A tryptophan, the only one in the site, lies in a loop on the face of Sphingomonadaceae L-rhamnose mutarotase that this antibody Fv is modelled to cover. The site also takes in acidic loops, several strand residues and one side of a helix. All structures here are computed, and the binding outcomes are predictions drawn from them, not measurements.

Target: MTNSKRLCLALDLRDDAAAIAEYDRIHAAGAVPAPVNANLRSAGIIDMEIWRVANRLVMICEVTETFDGFGQADHSNAEIRAWDVLTSSLQSPIDGADAVGWAEMRRVYNLADQA

Starting design: VH: QVQLQESGAELVRPGASVKLSCKASGYTFTFNAMNWVKQRPGQGLEWIGNIKPGKGITNYNQKFKDKATLTVDKSSNTAYIQLSSPTSEDSAVYYCTRLFFQYAYWGQGTTLTVSA VL: DIQLTQSPALMSASPGEKVTMTCSASSSVGPMYWYQQKPRSSPKPWIYLDSLLNSGVPARFSGSGSGTSYSLTISSMEAEDAATYYCQQRHSGRYTFGGGTKLELK

Modelled complex:
Amino acid sequence: MTNSKRLCLALDLRDDAAAIAEYDRIHAAGAVPAPVNANLRSAGIIDMEIWRVANRLVMICEVTETFDGFGQADHSNAEIRAWDVLTSSLQSPIDGADAVGWAEMRRVYNLADQA
Amino acid sequence: QVQLQESGAELVRPGASVKLSCKASGYTFTFNAMNWVKQRPGQGLEWIGNIKPGKGITNYNQKFKDKATLTVDKSSNTAYIQLSSPTSEDSAVYYCTRLFFQYAYWGQGTTLTVSA
Amino acid sequence: DIQLTQSPALMSASPGEKVTMTCSASSSVGPMYWYQQKPRSSPKPWIYLDSLLNSGVPARFSGSGSGTSYSLTISSMEAEDAATYYCQQRHSGRYTFGGGTKLELK
């Protein structure tokens, strides 16, 4: 059995209707460049969903033991670099967070821990 | 919030092995690589290498492959760098740093002095 | 192995002056990252993805470049900008820093 872990991350979009609409559009099914998707899988990500309400994003992903937080990822591919620049231009750090980008969320409740 | 708390300053004699630590909090330690960076007084930054804590997989800058050994203790969320046979060339500040997506988080640094 | 060369190694600027420093790569890299470091402090992430400013970085800073040539610009020098600036590339899982540009207040 391969060890895996669910990660939950938060980030905001710029609070700008055009930026929010653009984010939804470029992440629609079939819209993301194939090399971007392949890079995510090769980085040890088994599954990833991004959810939005207003300008708030939540990423829920499942990662394997090989996941390195993208610190070792090779960004030599120009399409991947362009994607990173595009998505970063629509995003905004969460107020009060110490992170520039995606912040890992702390689980504060788990029903299973309640016996 | 992400915090990387490094061990305190060290003064060692040449040849006495030394191990510096970096305690991580605020993120999932076992699923995120930890990097180490060296800075000699008045000099620039040098990447030493990193370690993926899950399976202890390491990647070293060739310059440091015979000098540094990176390890982790998953139960305490702590990364370590051990320096073999220290010389005066190893006197420096050692930083731990975490890369996540495009972003970097840095510890405060540990000063190592190797006495003559 | 990719080497980054920062120029100049040392420069001064008076308040209000435009400052430009460069980072040249031995082969094509990208994206470029920049750090600000003040004495007795760890490096602070400053510019990411060539040109995007980290949170809290003043708008007078900008980054540009592609391929082998990158720059960091301060449109109008302020006293608090005196620091050493490092570029960093992350190509092929091997990280390289430039030698730094020390910027002093004249």
């Amino acid at each position: 059995m391969t060890n895996s872990k669910r990660l939950c991350l938060a980030l905001d979009l710029r609070d700008d209707a055009a930026a929010i609409a653009e984010y939804d559009r470029i992440h629609a099914a079939g819209a993301v460049p194939a090399p971007v998707n392949a890079n995510l899988r090769s980085a040890g990500i088994i599954d990833m969903e991004i959810w939005r309400v207003a300008n708030r994003l939540v990423m829920i992903c499942e990662v394997t033991e090989t996941f390195d937080g993208f610190g070792q990822a090779d960004h030599s591919n120009a399409e991947i670099r362009a994607w990173d620049v595009l998505t970063s231009s629509l995003q905004s750090p969460i107020d009060g967070a110490d992170a520039v980008g995606w912040a890992e969320m702390r689980r504060v409740y788990n029903l299973a821990d309640q016996a | 919030q992400v915090q990387l708390q490094e061990s305190g300053a060290e003064l060692v004699r040449p040849g006495a092995s030394v191990k510096l630590s970096c305690k991580a909090s605020g993120y999932t330690f076992t699923f995120n690589a930890m990097n180490w960076v060296k800075q000699r007084p008045g000099q620039g930054l040098e990447w030493i290498g990193n370690i993926k804590p899950g399976k202890g997989i390491t990647n070293y800058n060739q310059k440091f492959k015979d000098k540094a050994t990176l390890t982790v203790d998953k139960s305490s969320n702590t990364a370590y760098i051990q320096l073999s046979s220290p010389t005066s060339e190893d006197s420096a500040v050692y930083y731990c740093t975490r890369l996540f997506f495009q972003y970097a988080y840095w510890g405060q640094g540990t000063t190592l002095t190797v006495s003559a | 192995d990719i080497q980054l060369t920062q120029s100049p190694a040392l420069m001064s600027a008076s308040p209000g002056e435009k400052v430009t420093m460069t980072c040249s790569a031995s082969s094509s890299v990208g994206p470029m990252y920049w750090y600000q470091q003040k004495p007795r402090s760890s490096p602070k992430p400053w510019i990411y993805l060539d040109s995007l400013l980290n949170s809290g970085v003043p708008a007078r800073f900008s980054g540009s470049g592609s391929g082998t040539s990158y720059s960091l610009t301060i449109s109008s020098m302020e006293a608090e900008d005196a620091a050493t600036y490092y570029c960093q590339q992350r190509h092929s899982g091997r990280y390289t820093f430039g030698g730094g540009t020390k910027l002093e207040l004249k």

Numbering is sequential along each chain. Each design builds on the best design so far, and its replacements are dropped unless they improve predicted binding.

Heavy-chain G26L with F101L versus the starting design: the predicted advantage goes to the start. Gly26 in CDR-H1 has no stable contact, while Phe101 in CDR-H3 rests against target Phe70 and Trp102 and shares a backbone hydrogen bond with target Gly69. The variant cannot be placed reliably, and neither leucine can be blamed alone.

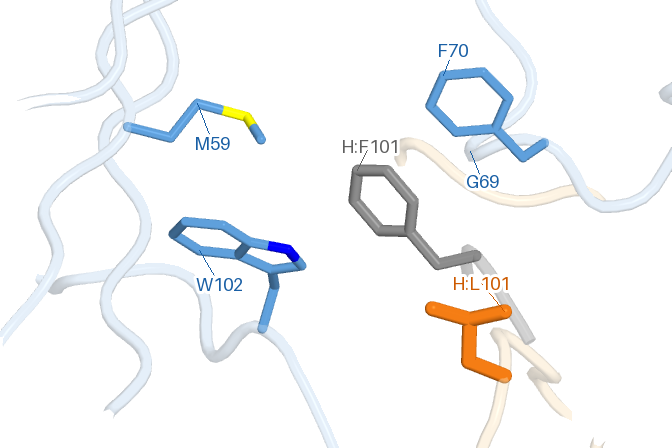
Heavy-chain F101L is overlaid on the earlier pose, with the old side chain gray, the new one orange and target Gly69, Phe70 and Trp102 blue. Dashes in these pictures mark polar contacts in a single prediction; a bond that most other predictions lack is treated as absent in the text.

For heavy-chain T28K with K52S, the model expects binding to fall sharply. Thr28 in CDR-H1 hydrogen-bonds to target Glu104 and touches target Lys5 and Leu7, while Lys52 in CDR-H2 lies against target Asp68 and Gln72. No dependable pose emerges. Adding positive charge beside a target lysine and removing it beside an aspartate could both hurt.

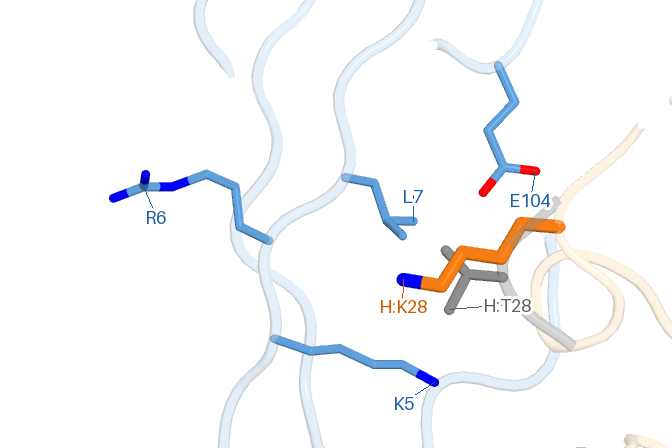
Heavy-chain T28K is shown with target Lys5, Leu7 and Glu104.

The prediction for heavy-chain A33V with L99I is that binding is down. Ala33 in CDR-H1 grazes target Asp68, and Leu99 in CDR-H3 meets target Gly71. Side chains that branch close to the backbone may fit poorly against this loop, though the new pose is too uncertain to tell.

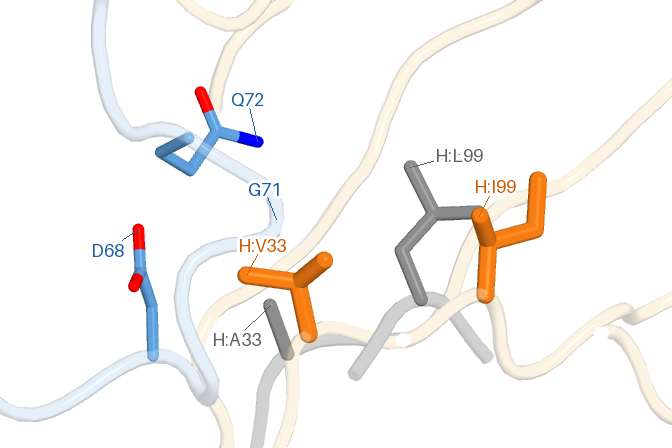
Heavy-chain A33V and L99I are overlaid on the earlier pose beside target Asp68, Gly71 and Gln72.

In the design with heavy-chain Y27K and F31G, the modelled interaction is greatly weakened. Within CDR-H1, Tyr27 only brushes target Glu104, but Phe31 spreads across target Lys5, Val63, Thr64 and Glu65. Losing that ring is a plausible cause, although the replacements are not separated and the variant has no trustworthy placement.

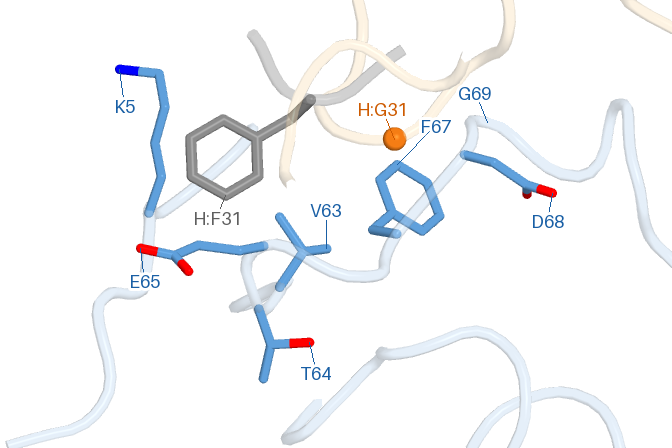
Heavy-chain F31G is overlaid on the earlier pose near target Lys5, Val63, Thr64 and Glu65.

The design with heavy-chain Q102Y and light-chain L52F, set against the start, is a stronger predicted binder. In CDR-H3, Tyr102 keeps the glutamine's hydrogen bond to target Asp84 and adds packing there. In CDR-L2, Leu52 scarcely reaches the target helix, whereas Phe52 covers its Val85, Ser88 and Ser89. Nearby, heavy-chain Phe100 gains target Phe70, and heavy-chain Phe101 loses its bond to target Gly69. Fuller coverage of the helix probably helps, and both replacements carry forward.

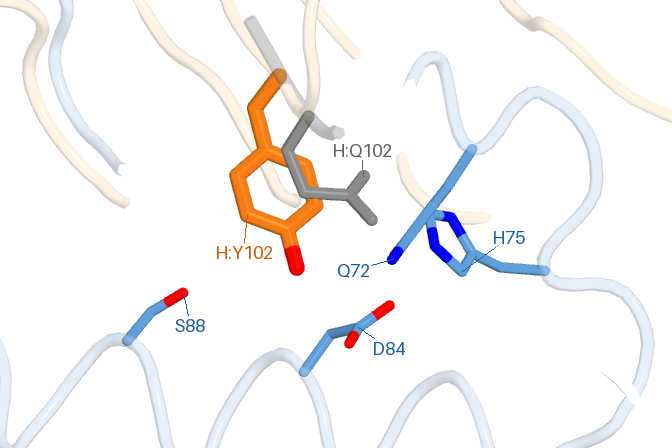
Heavy-chain Q102Y is shown with target Gln72, His75, Asp84 and Ser88.

Heavy-chain F101S versus the best design so far: the computed advantage goes to the variant. Phe101 packs against target Phe70 and Trp102, with a backbone bond to the former, and serine makes only glancing contact. That loss does not explain a gain. However, heavy-chain Asn32 and the Ala33 backbone form new hydrogen bonds to target Asp68, even as heavy-chain Lys52 loses a salt bridge to it, so a small residue may let the loops settle better. Ser101 is kept.

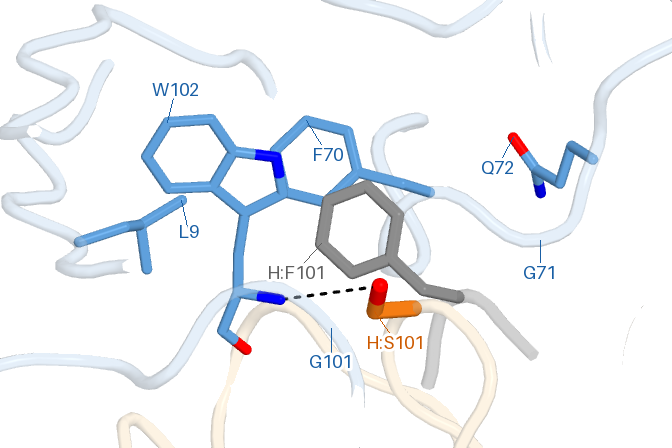
Heavy-chain F101S is shown with target Phe70, Gly101 and Trp102.

For heavy-chain N32S, binding is expected to hold. Asn32 in CDR-H1 hydrogen-bonds to target Asp68, while the shorter serine only skims target Asp68 and Gly69. That bond appears dispensable, but with nothing gained, Asn32 stays.

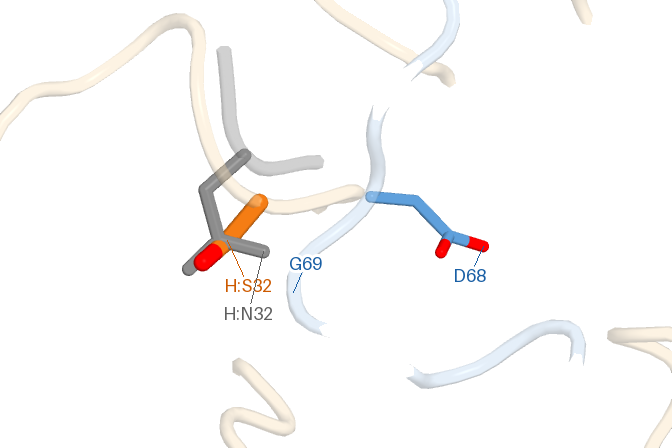
Heavy-chain N32S is shown with target Asp68 and Gly69.

The call for heavy-chain F100R is that predicted binding is far down. This CDR-H3 phenylalanine nestles among target Leu9, Phe67, Gly69 and Phe70. Arginine would bring a charge into that largely nonpolar patch, which may be why no convincing complex forms.

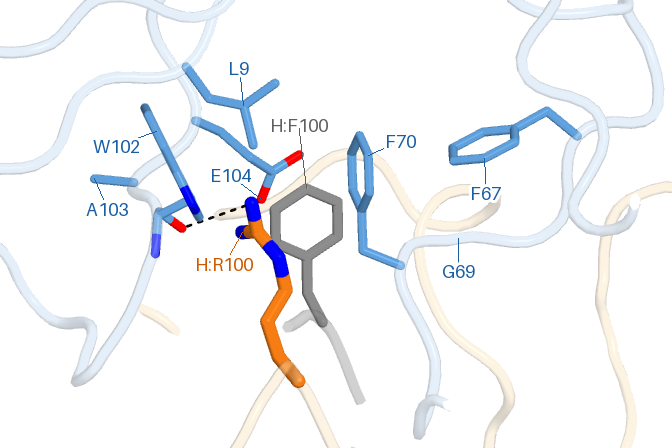
Heavy-chain F100R is shown with target Leu9, Phe67, Gly69 and Phe70.

In the heavy-chain R98L design, the computed interaction is much weaker. Arg98 makes only marginal contact with target Glu104, and the variant's pose is unresolved, so contacts do not explain the size of the loss. The arginine may support the base of CDR-H3 or complement the acidic surface.

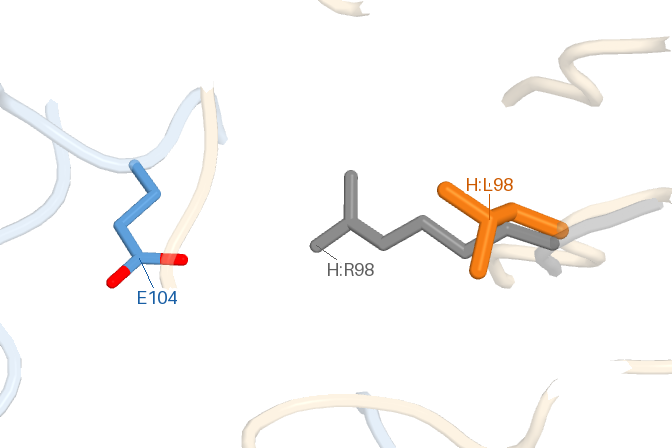
Heavy-chain R98L is overlaid on the earlier pose beside target Glu104.

The design with heavy-chain T28L and light-chain G30Y, set against the best design so far, is a weaker predicted binder. Leu28 touches target Lys5 and Leu7 but gives up threonine's hydrogen bonds to target Glu104. In CDR-L1, Tyr30 adds hydrogen bonds to target His75 and Arg81, which glycine hardly reaches. Heavy-chain Lys55 also loses its salt bridge to target Glu65, and the losses seem to outweigh the gains.

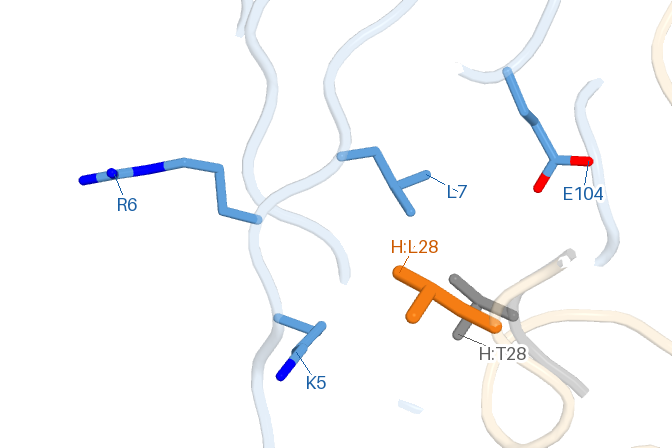
Heavy-chain T28L is shown with target Lys5, Leu7 and Glu104.

Light-chain F52M versus the best design so far: the prediction favors keeping phenylalanine. Its ring spans target Val85, Ser88 and Ser89, while methionine retains only Ser88. Together with the original leucine's sparse contact, this suggests that a broad, rigid side chain suits the helix.

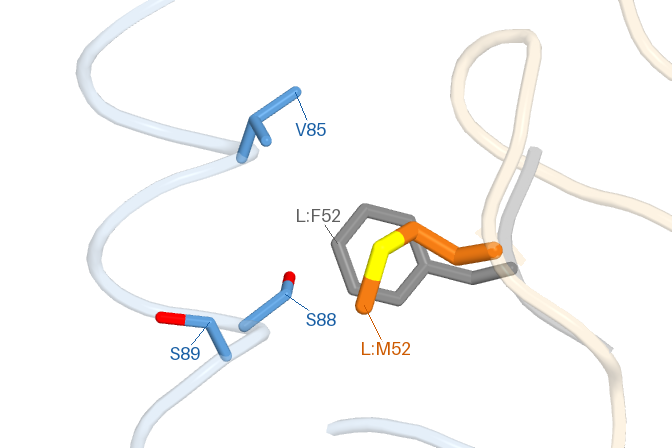
Light-chain F52M is shown with target Val85, Ser88 and Ser89.

For heavy-chain Y105A, the model expects binding to fall steeply. Tyr105 in CDR-H3 leans on target Ala99, and alanine makes no lasting contact. The pose shifts too, pulling heavy-chain Thr28 off target Lys5 and heavy-chain Phe31 off target Val63 and Thr64. The tyrosine may help set the orientation of the whole Fv.

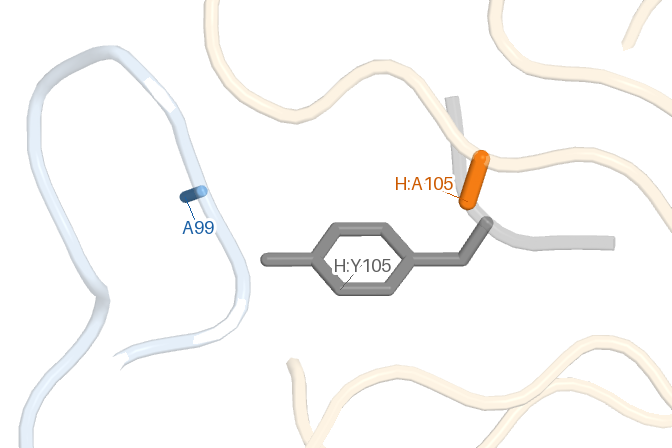
Heavy-chain Y105A is shown with target Ala99.

The call for heavy-chain A33S with L99F is that predicted binding is up by a wide margin. Ser33 keeps alanine's backbone hydrogen bond to target Asp68 and also engages it through the hydroxyl, a natural partner for a carboxylate. Leu99 has no persistent contact at this stage, and Phe99 just reaches target Asp68 and Gln72. The backbone of light-chain Gly65 also bonds to target Arg81. The hydroxyl is an appealing explanation, but neither replacement is tested alone, and both carry forward.

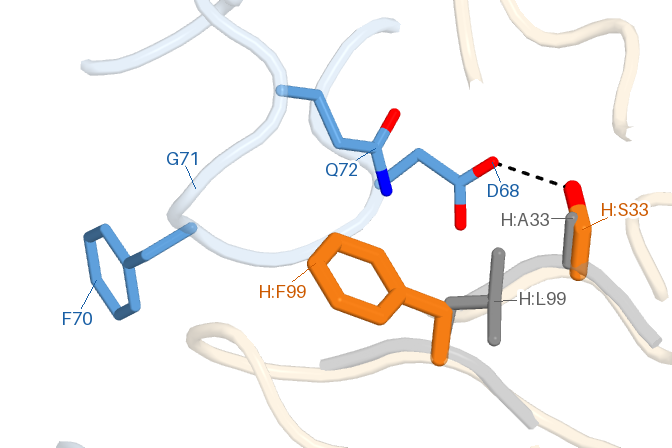
Heavy-chain A33S and L99F are shown with target Asp68, Phe70, Gly71 and Gln72.

In the design with light-chain N54V and G93K, the modelled interaction is weakened. Position 54 in CDR-L2 touches target Val100 either way, and position 93 in CDR-L3 has no consistent contact before or after. The cost may be indirect: heavy-chain Phe100 loses target Phe67, and heavy-chain Ser101 loses its packing on target Gly101 and its bond to the target Trp102 backbone.

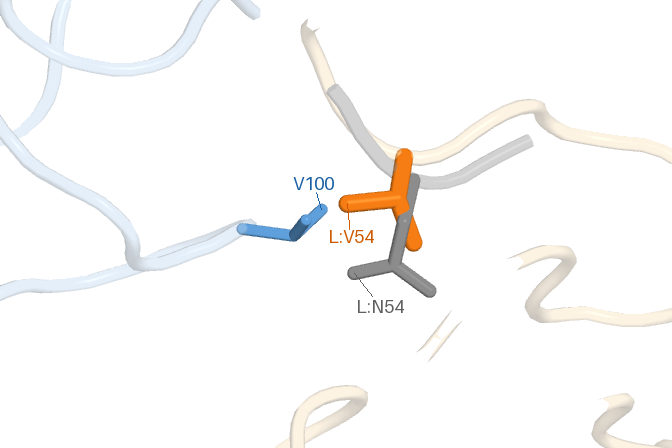
Light-chain N54V is shown with target Val100.

The heavy-chain F100Q design, set against the best design so far, is predicted to bind far more weakly. Without the ring against target Leu9, Phe67, Gly69 and Phe70, no reliable pose is found. Neutral glutamine suffers as arginine does, which points to lost nonpolar packing more than to charge alone.

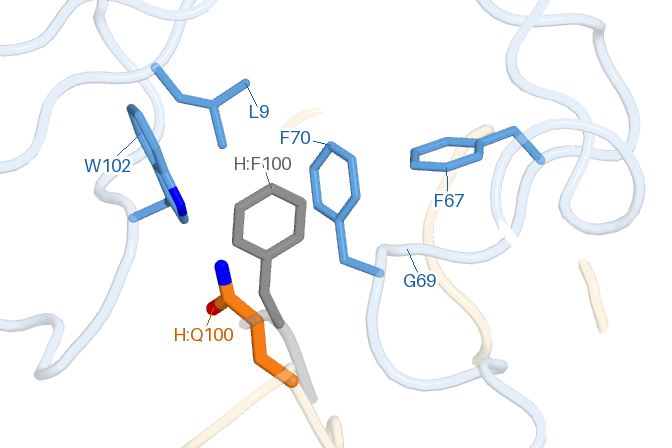
Heavy-chain F100Q is shown with target Leu9, Phe67, Gly69 and Phe70.

Heavy-chain S101Q with light-chain Y33L versus the best design so far: the variant is at a predicted disadvantage. Gln101 keeps serine's contacts with target Gly101 and Trp102, but its backbone bond moves from target Phe70 to Gly69. In CDR-L1, leucine forfeits Tyr33's hydrogen bond to the target Gly71 backbone. Heavy-chain Phe100 again loses target Phe67. Either the added bulk or the missing tyrosine hydroxyl could be responsible.

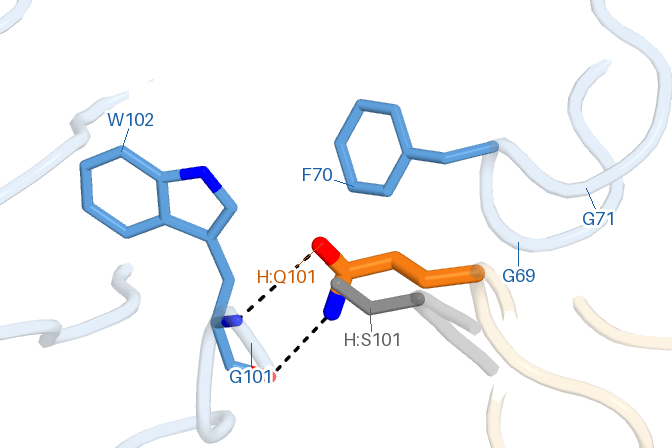
Heavy-chain S101Q is shown with target Gly69, Phe70, Gly101 and Trp102.

The best design overall carries heavy-chain A33S, L99F, F101S and Q102Y with light-chain L52F. It is predicted to bind far better than the start, through a confidently modelled interface.

Final design: VH: QVQLQESGAELVRPGASVKLSCKASGYTFTFNSMNWVKQRPGQGLEWIGNIKPGKGITNYNQKFKDKATLTVDKSSNTAYIQLSSPTSEDSAVYYCTRFFSYYAYWGQGTTLTVSA VL: DIQLTQSPALMSASPGEKVTMTCSASSSVGPMYWYQQKPRSSPKPWIYLDSFLNSGVPARFSGSGSGTSYSLTISSMEAEDAATYYCQQRHSGRYTFGGGTKLELK

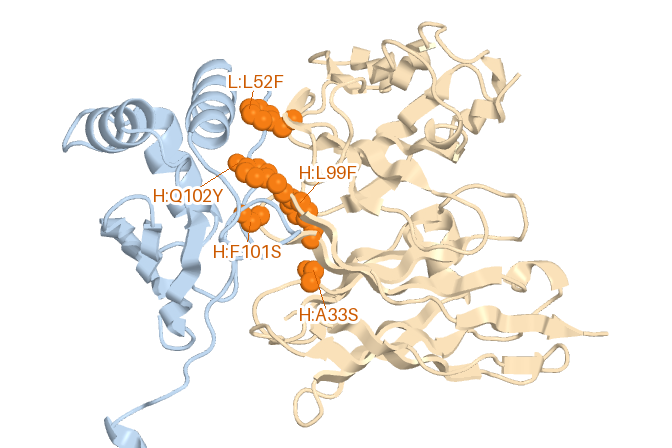
The whole final complex shows the target in pale blue, the binder in pale orange and the side chains that differ from the start as orange spheres.

The predictions favor an aromatic ring at heavy-chain 100 against target Leu9, Phe67 and Phe70, another at light-chain 52 across the helix, and tyrosine at heavy-chain 105 beside target Ala99. They also favor keeping heavy-chain Arg98 despite its slight contact, and a small serine at heavy-chain 101 next to target Trp102.

On the less direct evidence of paired replacements, they favor hydrogen-bond donors facing the target's acids: heavy-chain Thr28 for target Glu104, and heavy-chain Ser33, accompanied by Phe99, for target Asp68. Heavy-chain Phe31 and Tyr102 have similar support, while heavy-chain 32 accepts asparagine or serine. The choices to avoid for predicted binding are polar side chains in the nonpolar patch, loss of the rings at heavy-chain 105 and light-chain 52, and probably any trade of existing hydrogen bonds for aliphatic bulk.